Biochemist: The target is bacterial single-stranded DNA-binding protein.

Target sequence: MARSVNKVILVGNLGKDPEVRHLESGAAVANFPIATSESYKDRNSGELITNTDWHNIVLWRGLAEIAEKYLKKGDKVYIEGKIRNRSYQDQEGITKYITEIVGDNLVMMGKPETGAAGNHEGNSASGANPKVNEFTGESDDDDLPF

Starting binder: SDLVERFYDAAERGDGGTLMPAIDLQIEIERRLRSPRLSRDREEVIEAMYFEPDGERVLRRRRAEYRRAAQ

Computed backbone of the complex, before any changes:
């Protein structure tokens, strides 16, 4: 059979607190969305246009426990994983599709900023430095890193 | 209805589009039924569906084993 690559690398912010389940064996599962954004300037209007994509993240066992303990809505994370595509039918029988990112590596990149110093790079998705602690909480809208 | 069959349906089809419904059913089954071996089988299915290229083969094998034991 042909070999293939299924690899995803994302840096983004949590859309809500992780939803976590614990099985009797002690295995944990965490699920949460993250947002990635990119911006460019509209050549005609000069307006900054921002496109946001949402990604469903699933973590298992140790990574799920880390997410439960340390991640909150708005936190910035680096995720490596793979794509899993699924289909289902809604209550009306219409086929719907969902894409999940099953994570195999997680690096916390800090909270959204709330204070005097911002440490952000606009909408750049590069610079996946595992030790970056640059961001702060949530409700201060103009302090977010993008 | 048979909770274990509903687990395998949810794991195979992804009711609601994710494996979370199957996980919720496994938690309910764990609460109602005390069968550690079969519980490990279902946990193995969840893990395989997430992490293995042929997770559906694991699912089908475990489901068939359950059906034979339930006769």
């Amino acid at each position: 059979m042909a070999r293939s690559v299924n690899k995803v690398i994302l840096v983004g912010n949590l859309g809500k607190d992780p939803e976590v389940r614990h099985l009797e064996s002690g295995a944990a599962v965490a699920n949460f969305p993250i947002a990635t954004s990119e911006s460019y300037k509209d050549r005609n209007s000069g307006e900054l246009i921002t496109n946001t994509d949402w990604h469903n993240i699933v973590l298992w066992r140790g990574l799920a426990e880390i997410a439960e303990k340390y991640l909150k809505k708005g936190d910035k994370v680096y995720i490596e994983g793979k794509i899993r595509n699924r289909s289902y039918q809604d209550q009306e029988g219409i086929t719907k599709y969902i894409t999940e990112i099953v994570g195999d590596n997680l690096v916390m990149m800090g909270k959204p900023e709330t204070g005097a110093a911002g440490n952000h790079e606009g909408n750049s998705a590069s610079g996946a430095n595992p030790k970056v602690n640059e961001f702060t909480g949530e409700s201060d809208d103009d302090d977010l890193p993008f | 209805s048979d909770l274990v069959e509903r687990f395998y349906d949810a794991a195979e089809r992804g009711d609601g589009g994710t494996l979370m419904p199957a996980i919720d059913l496994q938690i309910e089954i764990e609460r109602r039924l005390r069968s550690p071996r079969l519980s490990r089988d279902r946990e193995e299915v969840i893990e395989a569906m997430y992490f293995e290229p042929d997770g559906e083969r694991v699912l089908r094998r475990r489901r068939a084993e359950y059906r034979r034991a339930a006769q």

Structural biologist: Every structure and outcome here is computed, with no experimental confirmation.

Biochemist: Start with the binder swap Q26L, in helix 2. Is the predicted binding stronger, weaker or unchanged?

Structural biologist: Stronger. Both side chains rest against target L23, but leucine probably suits that hydrophobic neighbour better. Binder Y50 also gains a hydrogen bond to target E100, while binder E43 loses its salt bridge to target R61. This candidate becomes the parent.

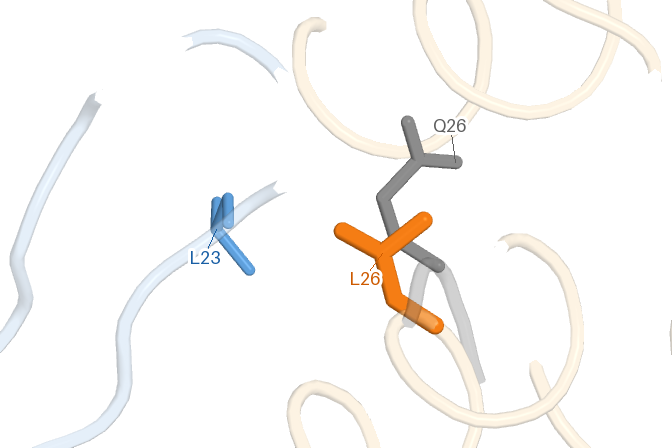
Q26L beside target L23, with the old side chain gray, the new one orange and target residues blue. In every panel, a dashed line is a polar contact in that particular model; the text goes by what most predictions agree on, which may be fewer bonds.

Biochemist: What's the predicted verdict on I23M, in the same helix?

Structural biologist: Much weaker binding. The isoleucine sits against target R21 and V29, and with methionine the binder has no reliable placement. That spot may need a compact, branched side chain. The parent stays.

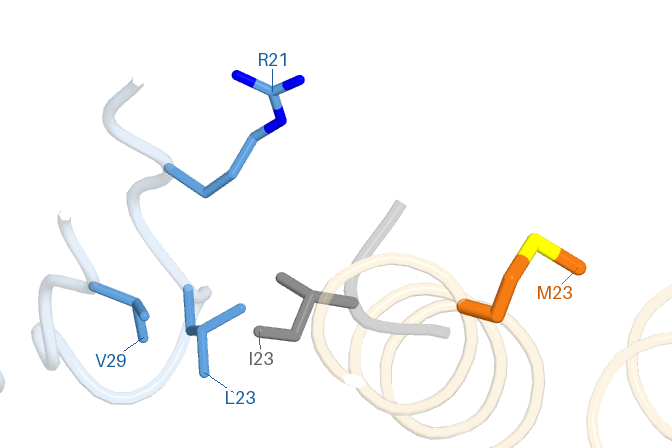
I23M overlaid on the parent's pose, with target R21, L23 and V29.

Biochemist: Does modelled binding rise with R13N in helix 1 plus D24W in helix 2?

Structural biologist: No, it falls sharply. In the parent, R13 hydrogen-bonds to the backbone of target Q89, and D24 forms a salt bridge with target R21. The candidate finds no convincing pose and is dropped, with either swap possibly responsible.

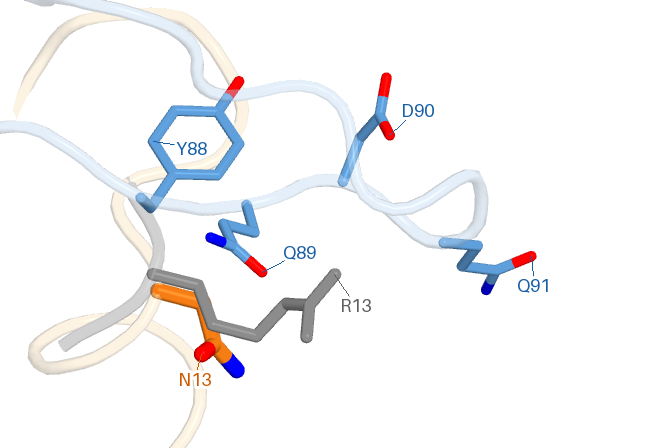
R13N near target Y88, Q89, D90 and Q91.

Biochemist: Are M20G and I27F, both in helix 2, expected to increase affinity?

Structural biologist: No, a large decrease is expected. M20 lies against target E19, R21 and N31, and I27 against target R21 and L23. Glycine removes a side chain and phenylalanine may crowd its site, but their effects can't be separated. The docking becomes uncertain, so neither is kept.

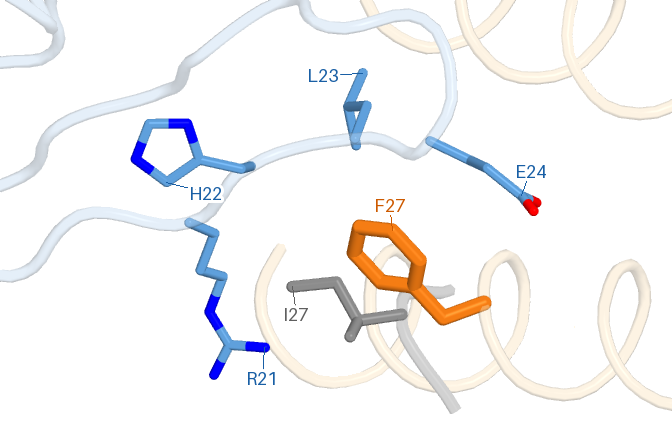
I27F with target R21, H22, L23 and E24.

Biochemist: How would you class the loop swap R34M: predicted stronger, weaker or unchanged?

Structural biologist: Weaker, so R34 stays. Neither residue touches the target consistently, and the contacts don't explain the loss.

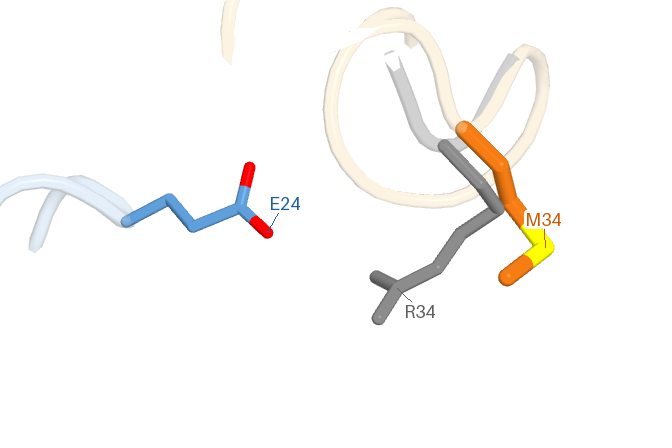
R34M near target E24.

Biochemist: What's the computed verdict on T18R, in the loop before helix 2, with E47Q in helix 3?

Structural biologist: Much stronger binding. Where threonine only grazed the target, arginine forms a salt bridge with E19, hydrogen-bonds to N31 and leans on I98. Binder Q47 still meets target W60 but gives up the salt bridge to R61.

The backbones of binder G16 and G17 also gain hydrogen bonds to target Y88 and R86, respectively, while binder Y50 lets go of E100. Neither swap can take sole credit, and both enter the parent.

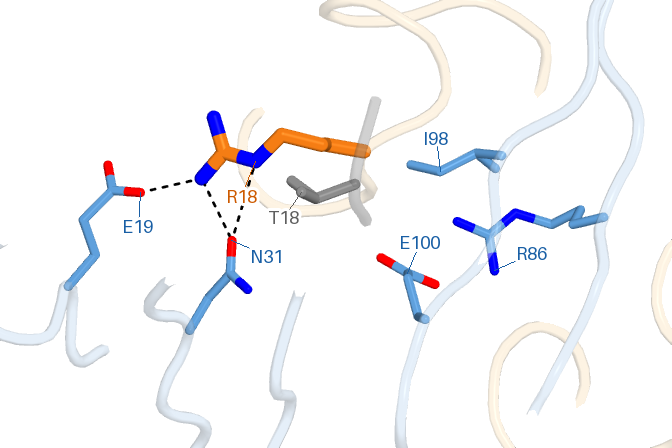
T18R with target E19, N31, R86, I98 and E100.

Biochemist: Does predicted binding rise after R42L, in helix 3?

Structural biologist: Yes, it rises, and the swap is carried forward. Neither side chain makes a lasting target contact, so the interface offers no direct explanation.

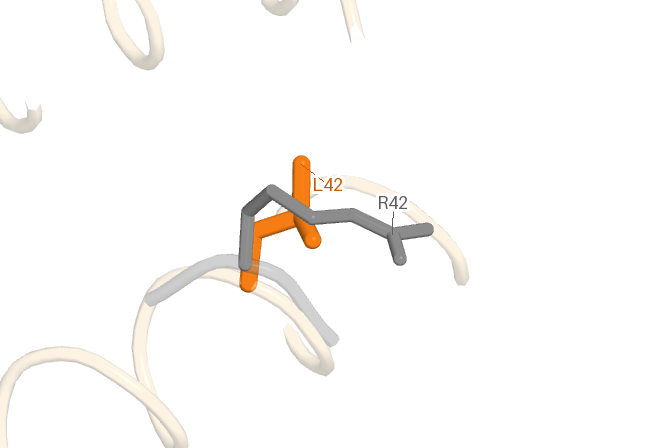
R42L, with no target residue close enough to draw.

Biochemist: Is R18Y, back in the loop, expected to increase affinity?

Structural biologist: No, a decrease is expected. R18 contacts the target only lightly in this parent. Tyrosine hydrogen-bonds to target N56 and touches I98, but binder G16 loses its bond to Y88. A positive charge may better suit the nearby acidic E19 and E100 of the target, and arginine stays.

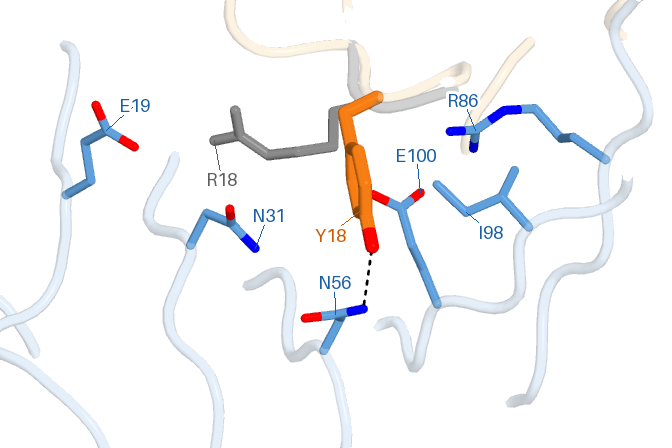
R18Y with target E19, N31, N56, R86, I98 and E100.

Biochemist: Where does the prediction put M20Y with D24W: stronger, weaker or unchanged?

Structural biologist: Far weaker, with no dependable pose, so the parent stands. Both original residues contact target R21, and D24 pairs with its charge. The aromatic rings may be too bulky there, though neither is tested alone.

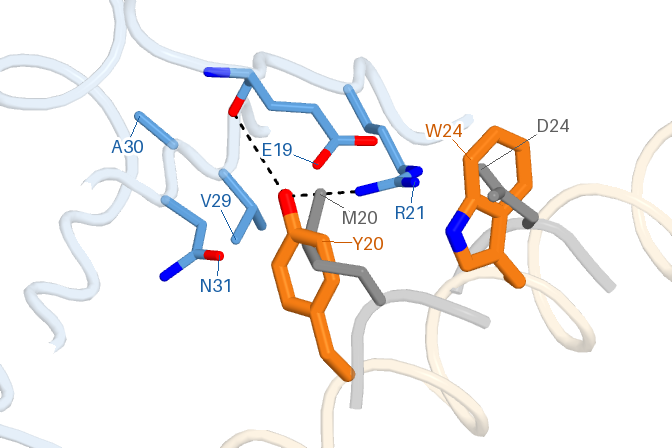
M20Y and D24W with target E19, R21, V29, A30 and N31.

Biochemist: What's the modelled verdict on the loop swap G16F?

Structural biologist: Much weaker binding, and it is discarded. Glycine's backbone bonds to target Y88, whereas phenylalanine just brushes R86. The binder shifts, and its L19 moves from target R86 to V29 and V58. Binder G17 loses its bond to R86, and Q47 leaves target W60. The loop probably needs glycine's small size or flexibility.

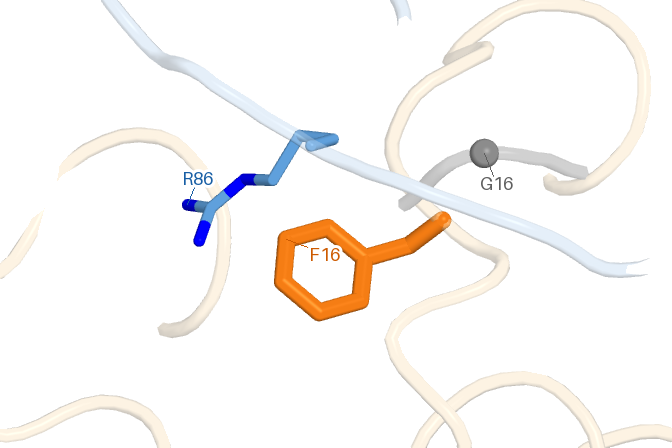
G16F near target R86, with the parent overlaid on the new pose.

Biochemist: Does computed binding rise with R13N alone?

Structural biologist: No, it stays about flat, and the parent is unchanged. Arginine now only skims target Y88 and Q89. Asparagine bonds to the Q89 backbone, while binder G16 loses its bond to Y88. This points to D24W as the problem in their earlier pairing, although that had a different parent.

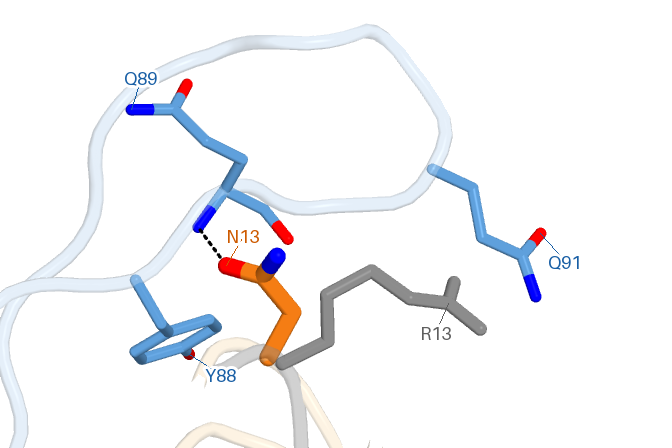
R13N with target Y88, Q89 and Q91.

Biochemist: Is G17E, in the loop before helix 2, expected to increase affinity?

Structural biologist: No, a large decrease is expected. The backbone bond to target R86 disappears, and glutamate finds no stable partner. G17 stays.

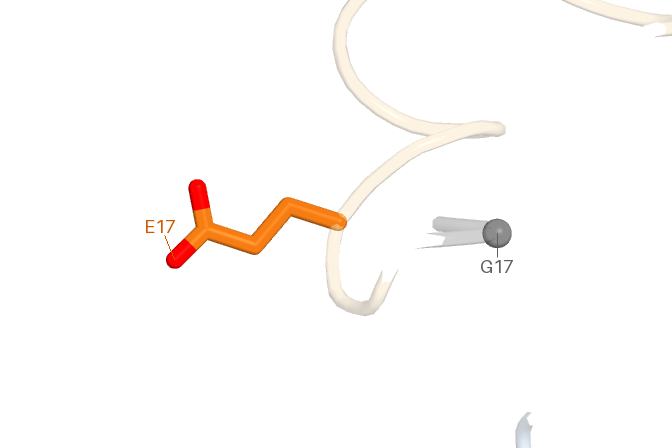
G17E, with the parent overlaid on the new pose and no target residue close enough to draw.

Biochemist: And G17A: predicted stronger, weaker or unchanged?

Structural biologist: Far weaker, and also dropped. Alanine keeps the bond to target R86 and adds contact with Y88 and I98, but binder G16 loses its bond to Y88. Taken with glutamate, this suggests that even a methyl group disturbs the loop's fit.

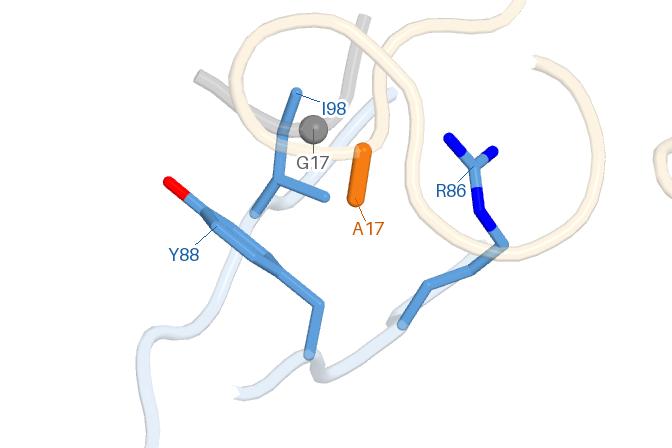
G17A with target R86, Y88 and I98.

Biochemist: What's the predicted verdict on D24H with M49I, in helices 2 and 3?

Structural biologist: Much weaker binding. Histidine trades the salt bridge with target R21 for hydrogen bonds to E19 and R21. Isoleucine settles against target R86, which methionine hardly reached. Losing the charge pair would fit the D24W results, but M49I could contribute. Neither is kept.

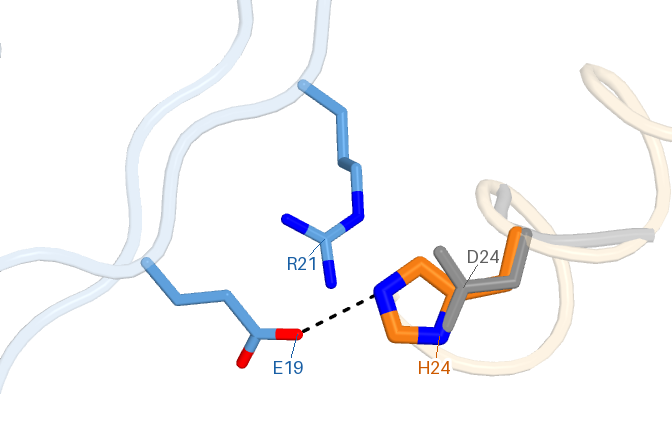
D24H with target E19 and R21.

Biochemist: Does modelled binding rise after E43A, in helix 3?

Structural biologist: No, it falls. Glutamate lies along target L23 and hydrogen-bonds to S25. Alanine loses that bond and scarcely reaches L23, which apparently outweighs a new contact between binder M49 and target R86. E43 stays.

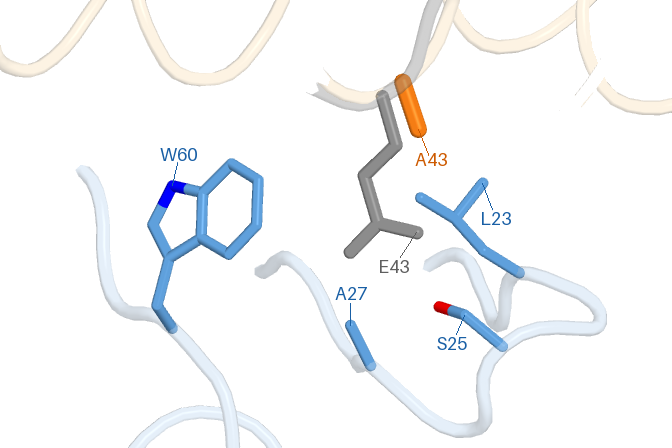
E43A with target L23, S25, A27 and W60.

Biochemist: Are G16Y in the loop and L19Y in helix 2 expected to increase affinity?

Structural biologist: No, a large decrease is expected. In the parent, G16 bonds to target Y88 and L19 rests on R86. This candidate can't be placed with confidence and is set aside. G16F suggests a ring at 16 could be enough to cause that loss, leaving L19Y's role unclear.

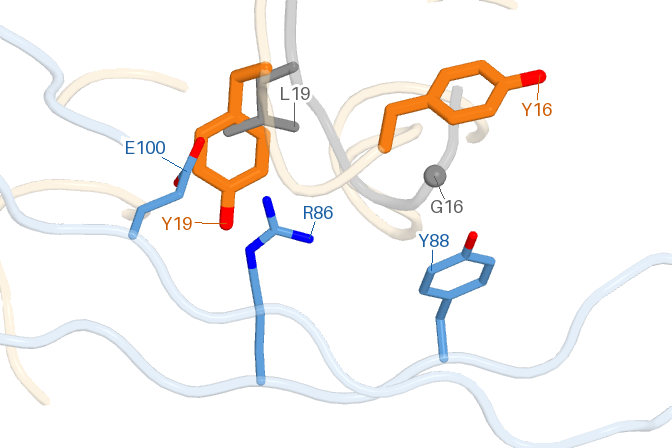
G16Y and L19Y with target R86, Y88 and E100.

Biochemist: Which is E12L, in helix 1: predicted stronger, weaker or unchanged?

Structural biologist: Essentially unchanged, so it isn't adopted. Both residues only graze target Y88 and Q89, and binder M49 gains contact with R86 to no clear benefit.

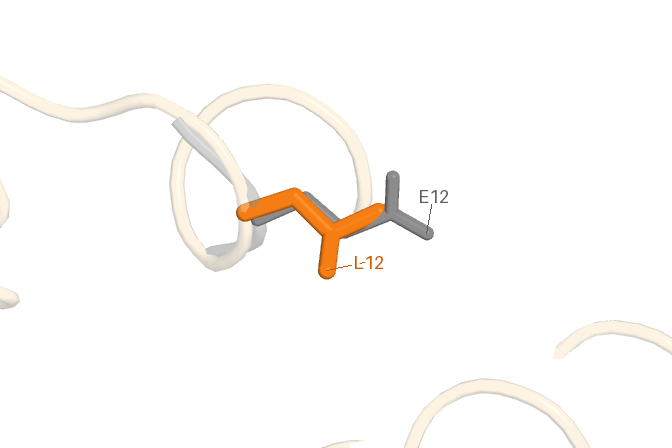
E12L, with no target residue close enough to draw.

Biochemist: Which design comes out best overall?

Structural biologist: The one carrying T18R, Q26L, R42L and E47Q. It has a confidently modelled interface and is predicted to bind far better than the start.

Final binder: SDLVERFYDAAERGDGGRLMPAIDLLIEIERRLRSPRLSRDLEEVIQAMYFEPDGERVLRRRRAEYRRAAQ

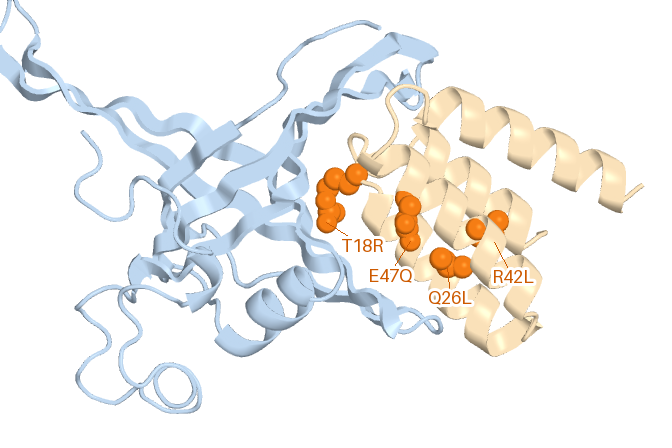
The final complex, with the target pale blue, the binder pale orange and side chains that differ from the start as orange spheres.

Biochemist: So what does this target want from a binder?

Structural biologist: The predictions favor glycines at binder positions 16 and 17, whose backbones bond to target Y88 and R86, followed by arginine rather than tyrosine at 18. In helix 2, they favor hydrophobic, nonaromatic side chains: L19 against target R86, M20, I23 and I27 around target R21, and L26 against target L23. An acid at 24 appears important for pairing with R21.

In helix 3, they favor glutamate at 43, reaching target S25, and leucine at 42, for unclear reasons. Binder I46, Q47, Y50 and F51 cover target W60, with the aromatics also meeting V102, though of these only position 47 is varied.

The predictions argue against side chains at 16 or 17, methionine at 23 or 34, alanine at 43 and, more tentatively, rings at 20, 24 or 27.